Changing a nanobody against an HTH asnC-type domain-containing protein

The target was an HTH asnC-type domain-containing protein, with this sequence: MGEMDATDRQLVTLLQQDSRLPNAQLAEKLNISASACWRRVKALEQTGVIKRYAAIVEPKAMGLRFEAMVHVHLTRHDASALASFISAIQSRKEVTECFATTGQADYHLRVLCRDIEAYNAFLESFLFLHPAVNSATTNVILRQIKANAPITG

The starting nanobody, numbered sequentially along its chain like the target, was: QVQLQESGGGLVQAGGSLRLSCAASGSNLSISAMGWYRQAPGKQRELVAHSPQYTPPVYADSVKGRFTISRDNAKNTVYLQMNSLKPEDTAVYYCNAKVALGPFPFRSYWGQGTQVTVSS

Backbone model:
């Protein structure tokens, strides 16, 4: 299958709501055969429309009670300094998301830690040490209002 | 603004010692950490030693046991005692300070650097 049709879009919607639905149940909801449903799901996976299946976990249930958005400004840097910073970010388990953006800050990190002491240690062992980092600002996340909303067309 | 001034660099024979110092000046200084970095010609700037406020100092593996970082907080000054110097320690040494802008926000400041040359 090359392009997504209306059935594929409905299938993606259902799977984003509950990916544990059995194939027969998906097929029934879409009024198609089980074999056609299976082929469509397989195609969506193979073409990369469905990137992966994963559980969404509650951080506080894992003992991670400190969450922050960290806004990082880099000094003037060459390609190797930038690559070093990105590599360091990717190796830090505390950093669950990182975005390069336009605007006032260069990089925005979502950081999860056990507590404020662990966050201070993260700062001292990473952002304080990396020579490309000019400054950073921490906005403690008080409450997550909306996350992981389904992607719809 | 914060200004950092390094001193103590120079030429020394292998096996010798040098002591670097770096004084921070400026109004309303609240320094969260100070440290030393070095850059040899054609290489990237690398950490040598870092002294945070509440955790033990961190050293690069290549200098452990030979270099010691210390601070005089009353003078906003950091020192690097460099013993058993090797030719591979030859570099420009830069002082760095992390200045607190609030409970967590910080800004990094760099000195102009001081040359250390170790001859064999």
């Amino acid at each position: 299958m090359g392009e997504m049709d209306a059935t594929d879009r409905q299938l993606v919607t259902l799977l984003q709501q509950d990916s544990r639905l059995p194939n027969a149940q998906l097929a029934e909801k879409l009024n198609i055969s089980a074999s056609a449903c299976w082929r469509r799901v397989k195609a969506l996976e193979q073409t990369g429309v469905i990137k992966r299946y994963a559980a969404i976990v509650e951080p506080k249930a894992m003992g991670l009670r400190f969450e922050a958005m960290v806004h990082v400004h880099l000094t003037r840097h060459d390609a190797s300094a930038l690559a070093s910073f990105i590599s360091a970010i990717q190796s830090r388990k505390e950093v669950t998301e990182c975005f390069a953006t336009t605007g006032q800050a260069d990089y925005h990190l979502r950081v999860l830690c056990r507590d404020i002491e662990a966050y201070n240690a993260f700062l001292e062992s990473f952002l304080f040490l990396h020579p490309a980092v000019n400054s950073a600002t921490t906005n403690v996340i008080l409450r997550q209002i909306k996350a992981n909303a389904p992607i719809t067309g | 603004q914060v200004q950092l001034q390094e001193s103590g660099g120079g030429l020394v024979q292998a096996g010798g010692s040098l002591r670097l110092s770096c004084a921070a000046s400026g109004s309303n200084l609240s320094i969260s950490a100070m440290g030393w970095y070095r850059q040899a010609p054609g290489k990237q700037r690398e950490l040598v030693a870092h002294s945070p406020q509440y955790t033990p100092p961190v050293y690069a593996d290549s200098v452990k046991g030979r270099f010691t970082i210390s601070r005089d907080n009353a003078k906003n000054t950091v020192y690097l005692q460099m013993n058993s110097l090797k030719p591979e320690d030859t570099a420009v040494y830069y002082c760095n300070a992390k200045v607190a802008l609030g409970p967590f926000p910080f800004r990094s400041y760099w000195g102009q650097g001081t040359q250390v040359t170790v001859s064999s």

All structures and binding outcomes described here were predicted by computer, not measured in an experiment.

The first variant changed K to I at position 98, in the nanobody's CDR3. The lysine lay against F128, a helix residue of the target, and hydrogen bonded to its backbone. The change was predicted to be beneficial, and this variant became the template, the design on which further changes were made. Isoleucine kept the contact with F128 without the hydrogen bond. A branched hydrocarbon probably suited the aromatic ring better than a charged side chain, which is costly to shield from water.

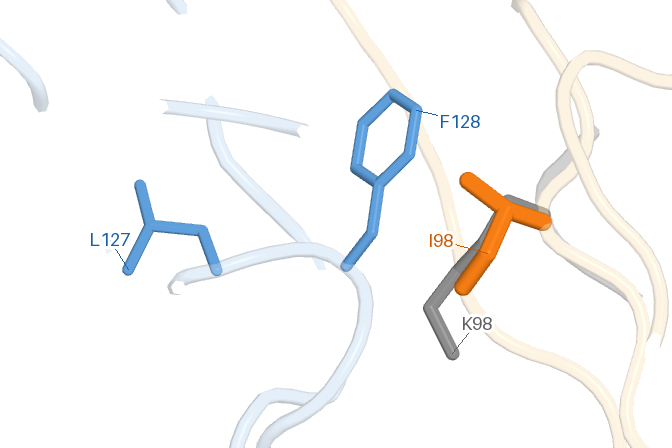
K to I at position 98 beside target L127 and F128, with the old side chain gray, the new one orange and target residues blue. These views use one predicted model apiece and draw its polar contacts as dashes; some don't hold up in repeat predictions, and the text doesn't count them.

Further along CDR3, S was changed to D at position 108. The serine touched N134, in a strand of the target, and the two backbones were hydrogen bonded. Predicted affinity fell sharply, and the template was retained. The complex could not be modelled reliably, so there were no new contacts to interpret. One possibility is that aspartate was too large or too polar for a place where the chains came so close.

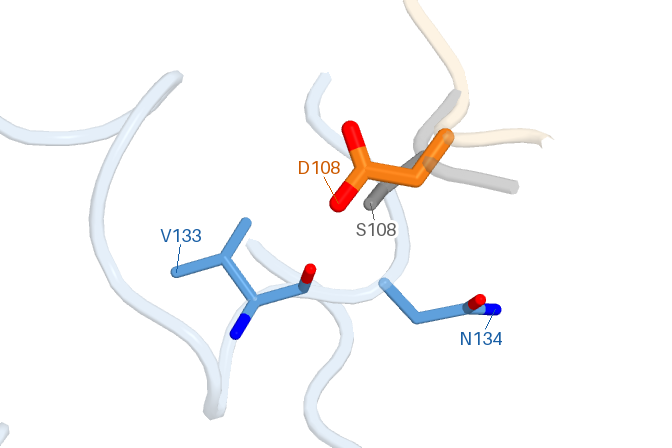
S to D at position 108, with target V133 and N134.

In CDR2, P was changed to R at position 52, where proline rested against the target's helix residue E124. This variant was predicted to bind better and became the template. Arginine still touched E124 and added a hydrogen bond to its backbone. Nearby, the nanobody's Y54, T55 and V58 gained contacts with target N120, A121 and L129, respectively. Exchanging a rigid ring for a long hydrogen bond donor may have let the whole loop settle against the helix.

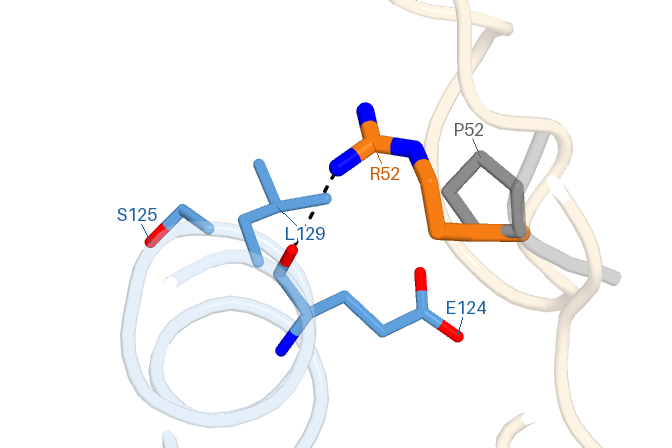
P to R at position 52, with target E124, S125 and L129.

The next variant changed I back to K at position 98, where isoleucine lay against target F128. The change was predicted to be harmful, so isoleucine stayed. Lysine recovered its hydrogen bond to the F128 backbone, and the nanobody's R52 traded its bond to the target E124 backbone for a salt bridge with that residue. Other contacts shifted too, with the nanobody's S32 leaving F128. Isoleucine had now been favored in both backgrounds, suggesting that nonpolar cover for F128 was worth more than the lysine's hydrogen bond.

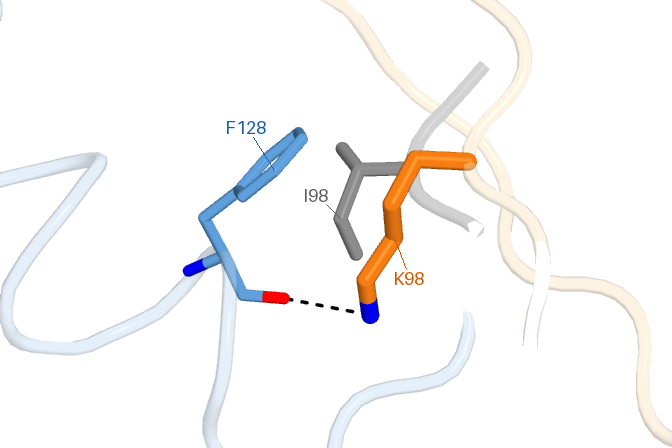
I to K at position 98, with target F128.

At position 54 in CDR2, Y was changed to L. The tyrosine touched target N120 and E124, and its backbone hydrogen bonded to E124. The change was predicted to be neutral and was not carried forward. Leucine preserved these interactions, although the neighboring T55 lost touch with target A121. The aromatic ring and its hydroxyl appeared to be dispensable.

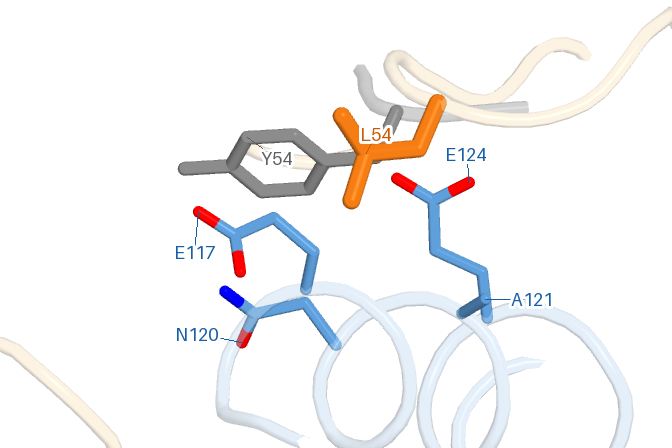
Y to L at position 54, with target E117, N120, A121 and E124.

In CDR3, P was changed to T at position 105. The proline sat against T137 in the target's strand. Predicted affinity rose greatly, and this variant became the template. Threonine hydrogen bonded to T137, and the nanobody's F104 gained a backbone hydrogen bond to the backbone of target T138. This extended the pairing already made by nanobody residues 106 and 108 with target A136 and N134. Proline restricts the backbone and fits poorly in paired strands, so its removal probably let CDR3 follow the target's strand farther.

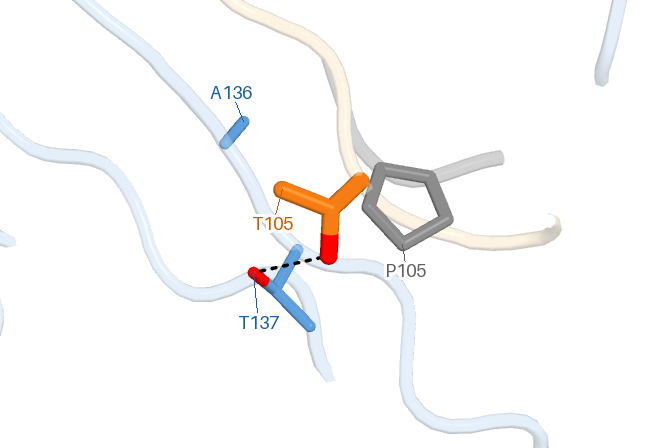
P to T at position 105, with target A136 and T137.

Another variant changed S to N at position 108, whose backbone paired with that of target N134. It was predicted to bind far worse and was set aside. Asparagine kept the pairing, touched N134 and added a hydrogen bond to the backbone of target V133. Elsewhere, however, the nanobody's A33 left target F128, R52 lost its bond to the E124 backbone, and Y54 left N120. A side chain larger than serine may have pushed the nanobody out of its best alignment.

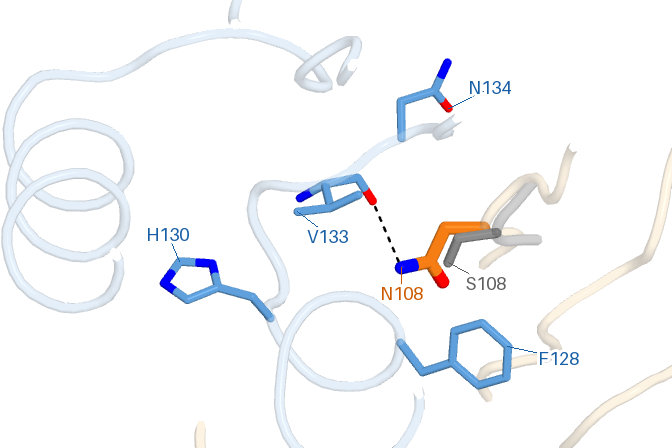
S to N at position 108, with target F128, H130, V133 and N134.

At position 106 in CDR3, F was changed to E. The phenylalanine nestled among target L127, F128, V133 and A136, and its backbone paired with that of A136. The change was predicted to be strongly deleterious, and phenylalanine was kept. Glutamate held the backbone pairing but, of that nonpolar group, lay against only F128. The nanobody's S32 and A33, in CDR1, also came away from F128. The likely cause was the replacement of a well-fitted ring with a charge in a hydrophobic site.

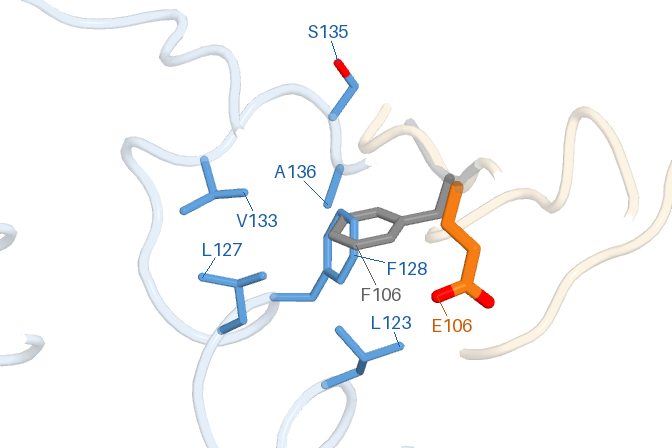
F to E at position 106, with target L123, L127, F128, V133, S135 and A136.

In CDR2, T was changed to N at position 55. The threonine touched target A121 and hydrogen bonded to E124 through both backbone and side chain. Predicted affinity stayed about level, and the template was unchanged. Asparagine kept the bonds to E124 and formed one with the A121 backbone, while the nanobody's Y54 also reached A121. Either small polar residue seemed able to satisfy the glutamate.

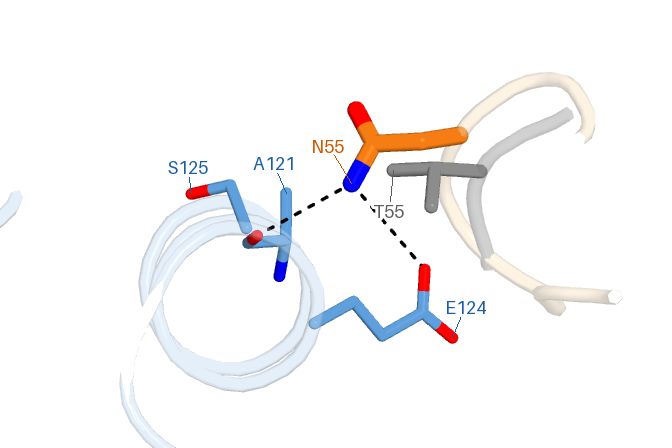
T to N at position 55, with target A121, E124 and S125.

Next, Y was changed to V at position 54, where tyrosine lay against target N120 and E124. This was predicted to be harmless but no improvement, so tyrosine remained. Valine kept those contacts and the hydrogen bond from its backbone to E124, and also touched target A121, while the nanobody's F104 reached target V140. As with leucine, a smaller side chain apparently sufficed.

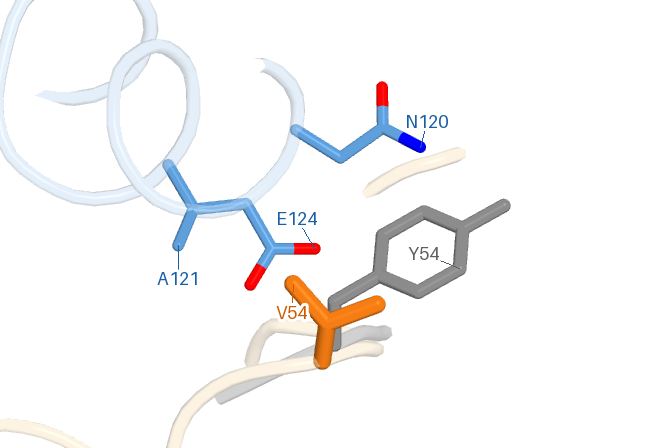
Y to V at position 54, with target N120, A121 and E124.

A further variant changed Y to Q at position 54, again replacing the ring beside target N120 and E124. It was predicted to bind about as well as the template and was not adopted. Glutamine hydrogen bonded to target N120 and the backbone of E117, and its own backbone still bonded to E124. Aromatic, aliphatic and polar residues had all fared alike, suggesting that this position contributed mainly through its backbone. New hydrogen bonds on an exposed surface often merely replace bonds to water.

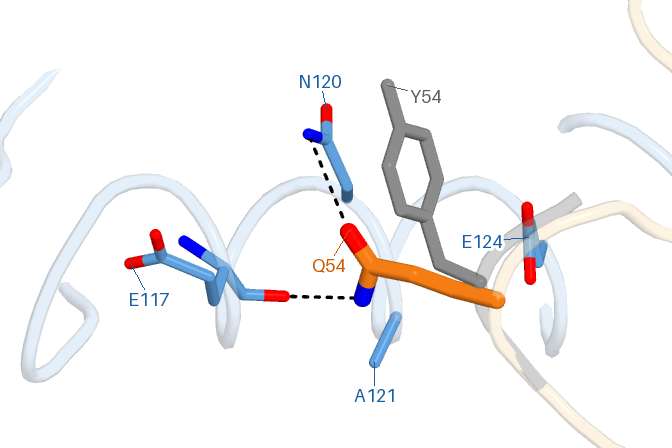
Y to Q at position 54, with target E117, N120, A121 and E124.

At the base of CDR3, N was changed to W at position 96. The asparagine only grazed target F128. The change was predicted to be very harmful and was discarded. No dependable model of the complex emerged, so the cause was uncertain. The broad, rigid tryptophan ring may have crowded the space around F128 or disturbed the loop itself.

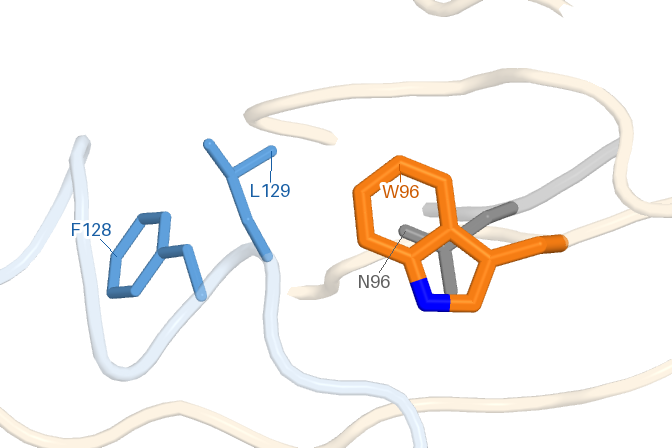
N to W at position 96, with target F128 and L129.

The following variant changed F to R at position 106, where the ring contacted target L127, F128, V133 and A136. Predicted affinity fell, and the template stood. Arginine kept the backbone pairing with A136 and lay against target L123 and F128, but gave up the other side chain contacts. The nanobody's S32 and A33 again left F128. Its long hydrocarbon stem may explain why arginine cost less than glutamate, but neither charged residue appeared to fill the site as phenylalanine did.

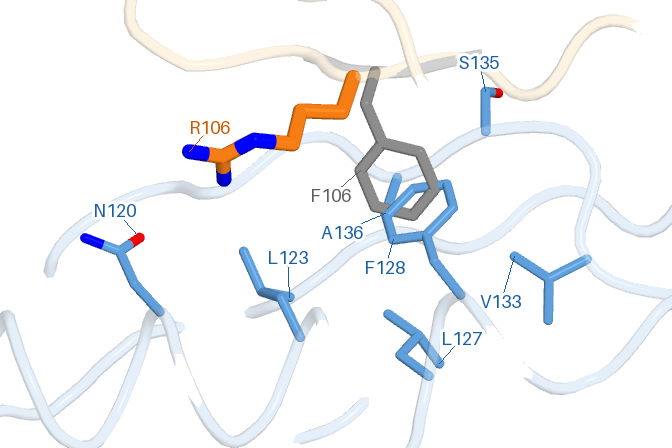
F to R at position 106, with target N120, L123, L127, F128, V133, S135 and A136.

At position 104 in CDR3, F was changed to D. The phenylalanine rested on target T138, and their backbones were paired. This variant was predicted to bind much worse and was dropped. Aspartate kept the pairing but touched target T137 instead. Although some contacts formed elsewhere, the nanobody's F106 lost target L127, and S32 and A33 lost F128. The ring at 104 had probably both covered the target's strand and helped to seat F106.

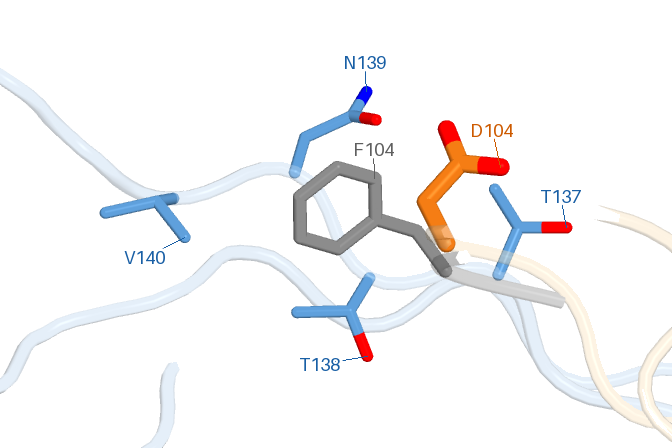
F to D at position 104, with target T137, T138, N139 and V140.

Then T was changed to R at position 105, where threonine hydrogen bonded to target T137. The change was predicted to be neutral, and threonine was retained. Arginine made only slight contact with target A136 and T137, while the nanobody's F104 gained a contact with target V140. Since threonine's hydrogen bond could be lost at no evident cost, the earlier gain here probably came mostly from removing proline.

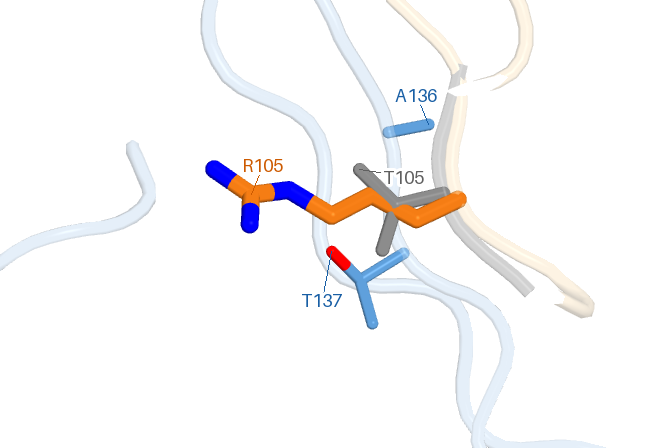
T to R at position 105, with target A136 and T137.

The change of S to D at position 108 was also made on the current template, in which the serine's backbone paired with target N134. It was predicted to be severely deleterious, and serine stayed. This time the model showed the pairing intact, with the nanobody's framework residue W110 losing its contact with target P131. That small difference hardly explained so large a penalty. Still, neutral asparagine had also fared badly, which pointed to size or shape more than charge alone.

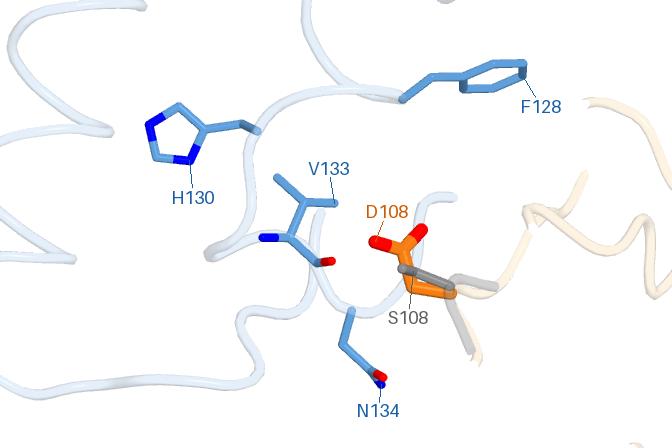
S to D at position 108, with target F128, H130, V133 and N134.

At position 96, N was changed to K, replacing a residue that just brushed target F128. Predicted affinity was essentially unchanged, and the template was kept. Lysine hydrogen bonded to the F128 backbone, and the nanobody's S108 to the backbone of target V133. In CDR2, however, R52 and T55 each lost a hydrogen bond to target E124, so gains and losses may have cancelled. A slender, flexible side chain seemed to fit where tryptophan had not.

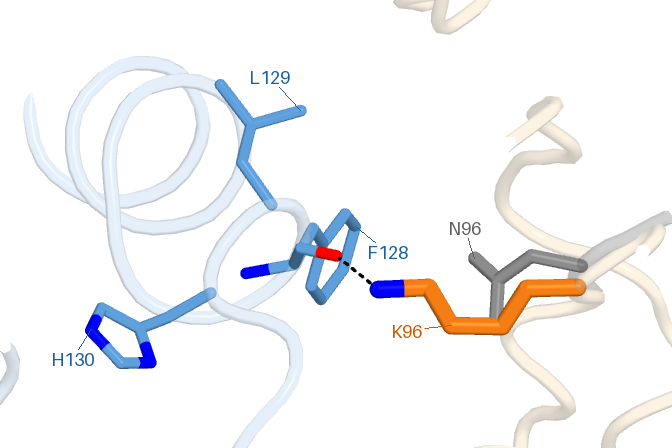
N to K at position 96, with target F128, L129 and H130.

The best design overall combined P to R at position 52, K to I at position 98 and P to T at position 105. It was predicted to bind far better than the starting nanobody, and its interface was modelled with confidence.

Its sequence was: QVQLQESGGGLVQAGGSLRLSCAASGSNLSISAMGWYRQAPGKQRELVAHSRQYTPPVYADSVKGRFTISRDNAKNTVYLQMNSLKPEDTAVYYCNAIVALGPFTFRSYWGQGTQVTVSS

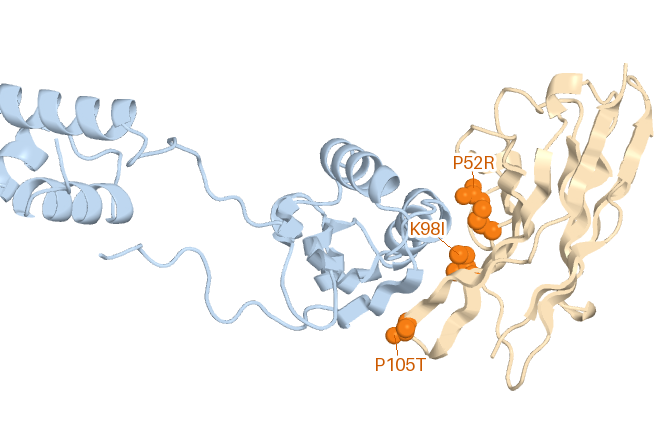
The whole final complex, with the target pale blue, the nanobody pale orange and side chains that differ from the start as orange spheres.

The predictions favored a binder that covered the target's hydrophobic patch around F128 while pairing with its strand from N134 to T138. Phenylalanine at nanobody position 106 filled the site formed by target L127, F128, V133 and A136. Phenylalanine at 104 covered T138, and nonpolar isoleucine at 98 lay against F128, along with the small S32 and A33. The strand pairing was best served by a small serine at 108 and a residue other than proline at 105.

At the target's helix, the predictions favored arginine over proline at nanobody position 52, with CDR2 hydrogen bonding to E124. Position 55 accepted either small polar residue tried, and position 54 accepted varied side chains. The choices to avoid, by these predictions, were charged replacements at 98, 104 and 106, aspartate or asparagine at 108, and tryptophan at 96. Added side chain hydrogen bonds often brought no predicted gain, whereas nonpolar fit and a backbone free to follow the target appeared to matter most.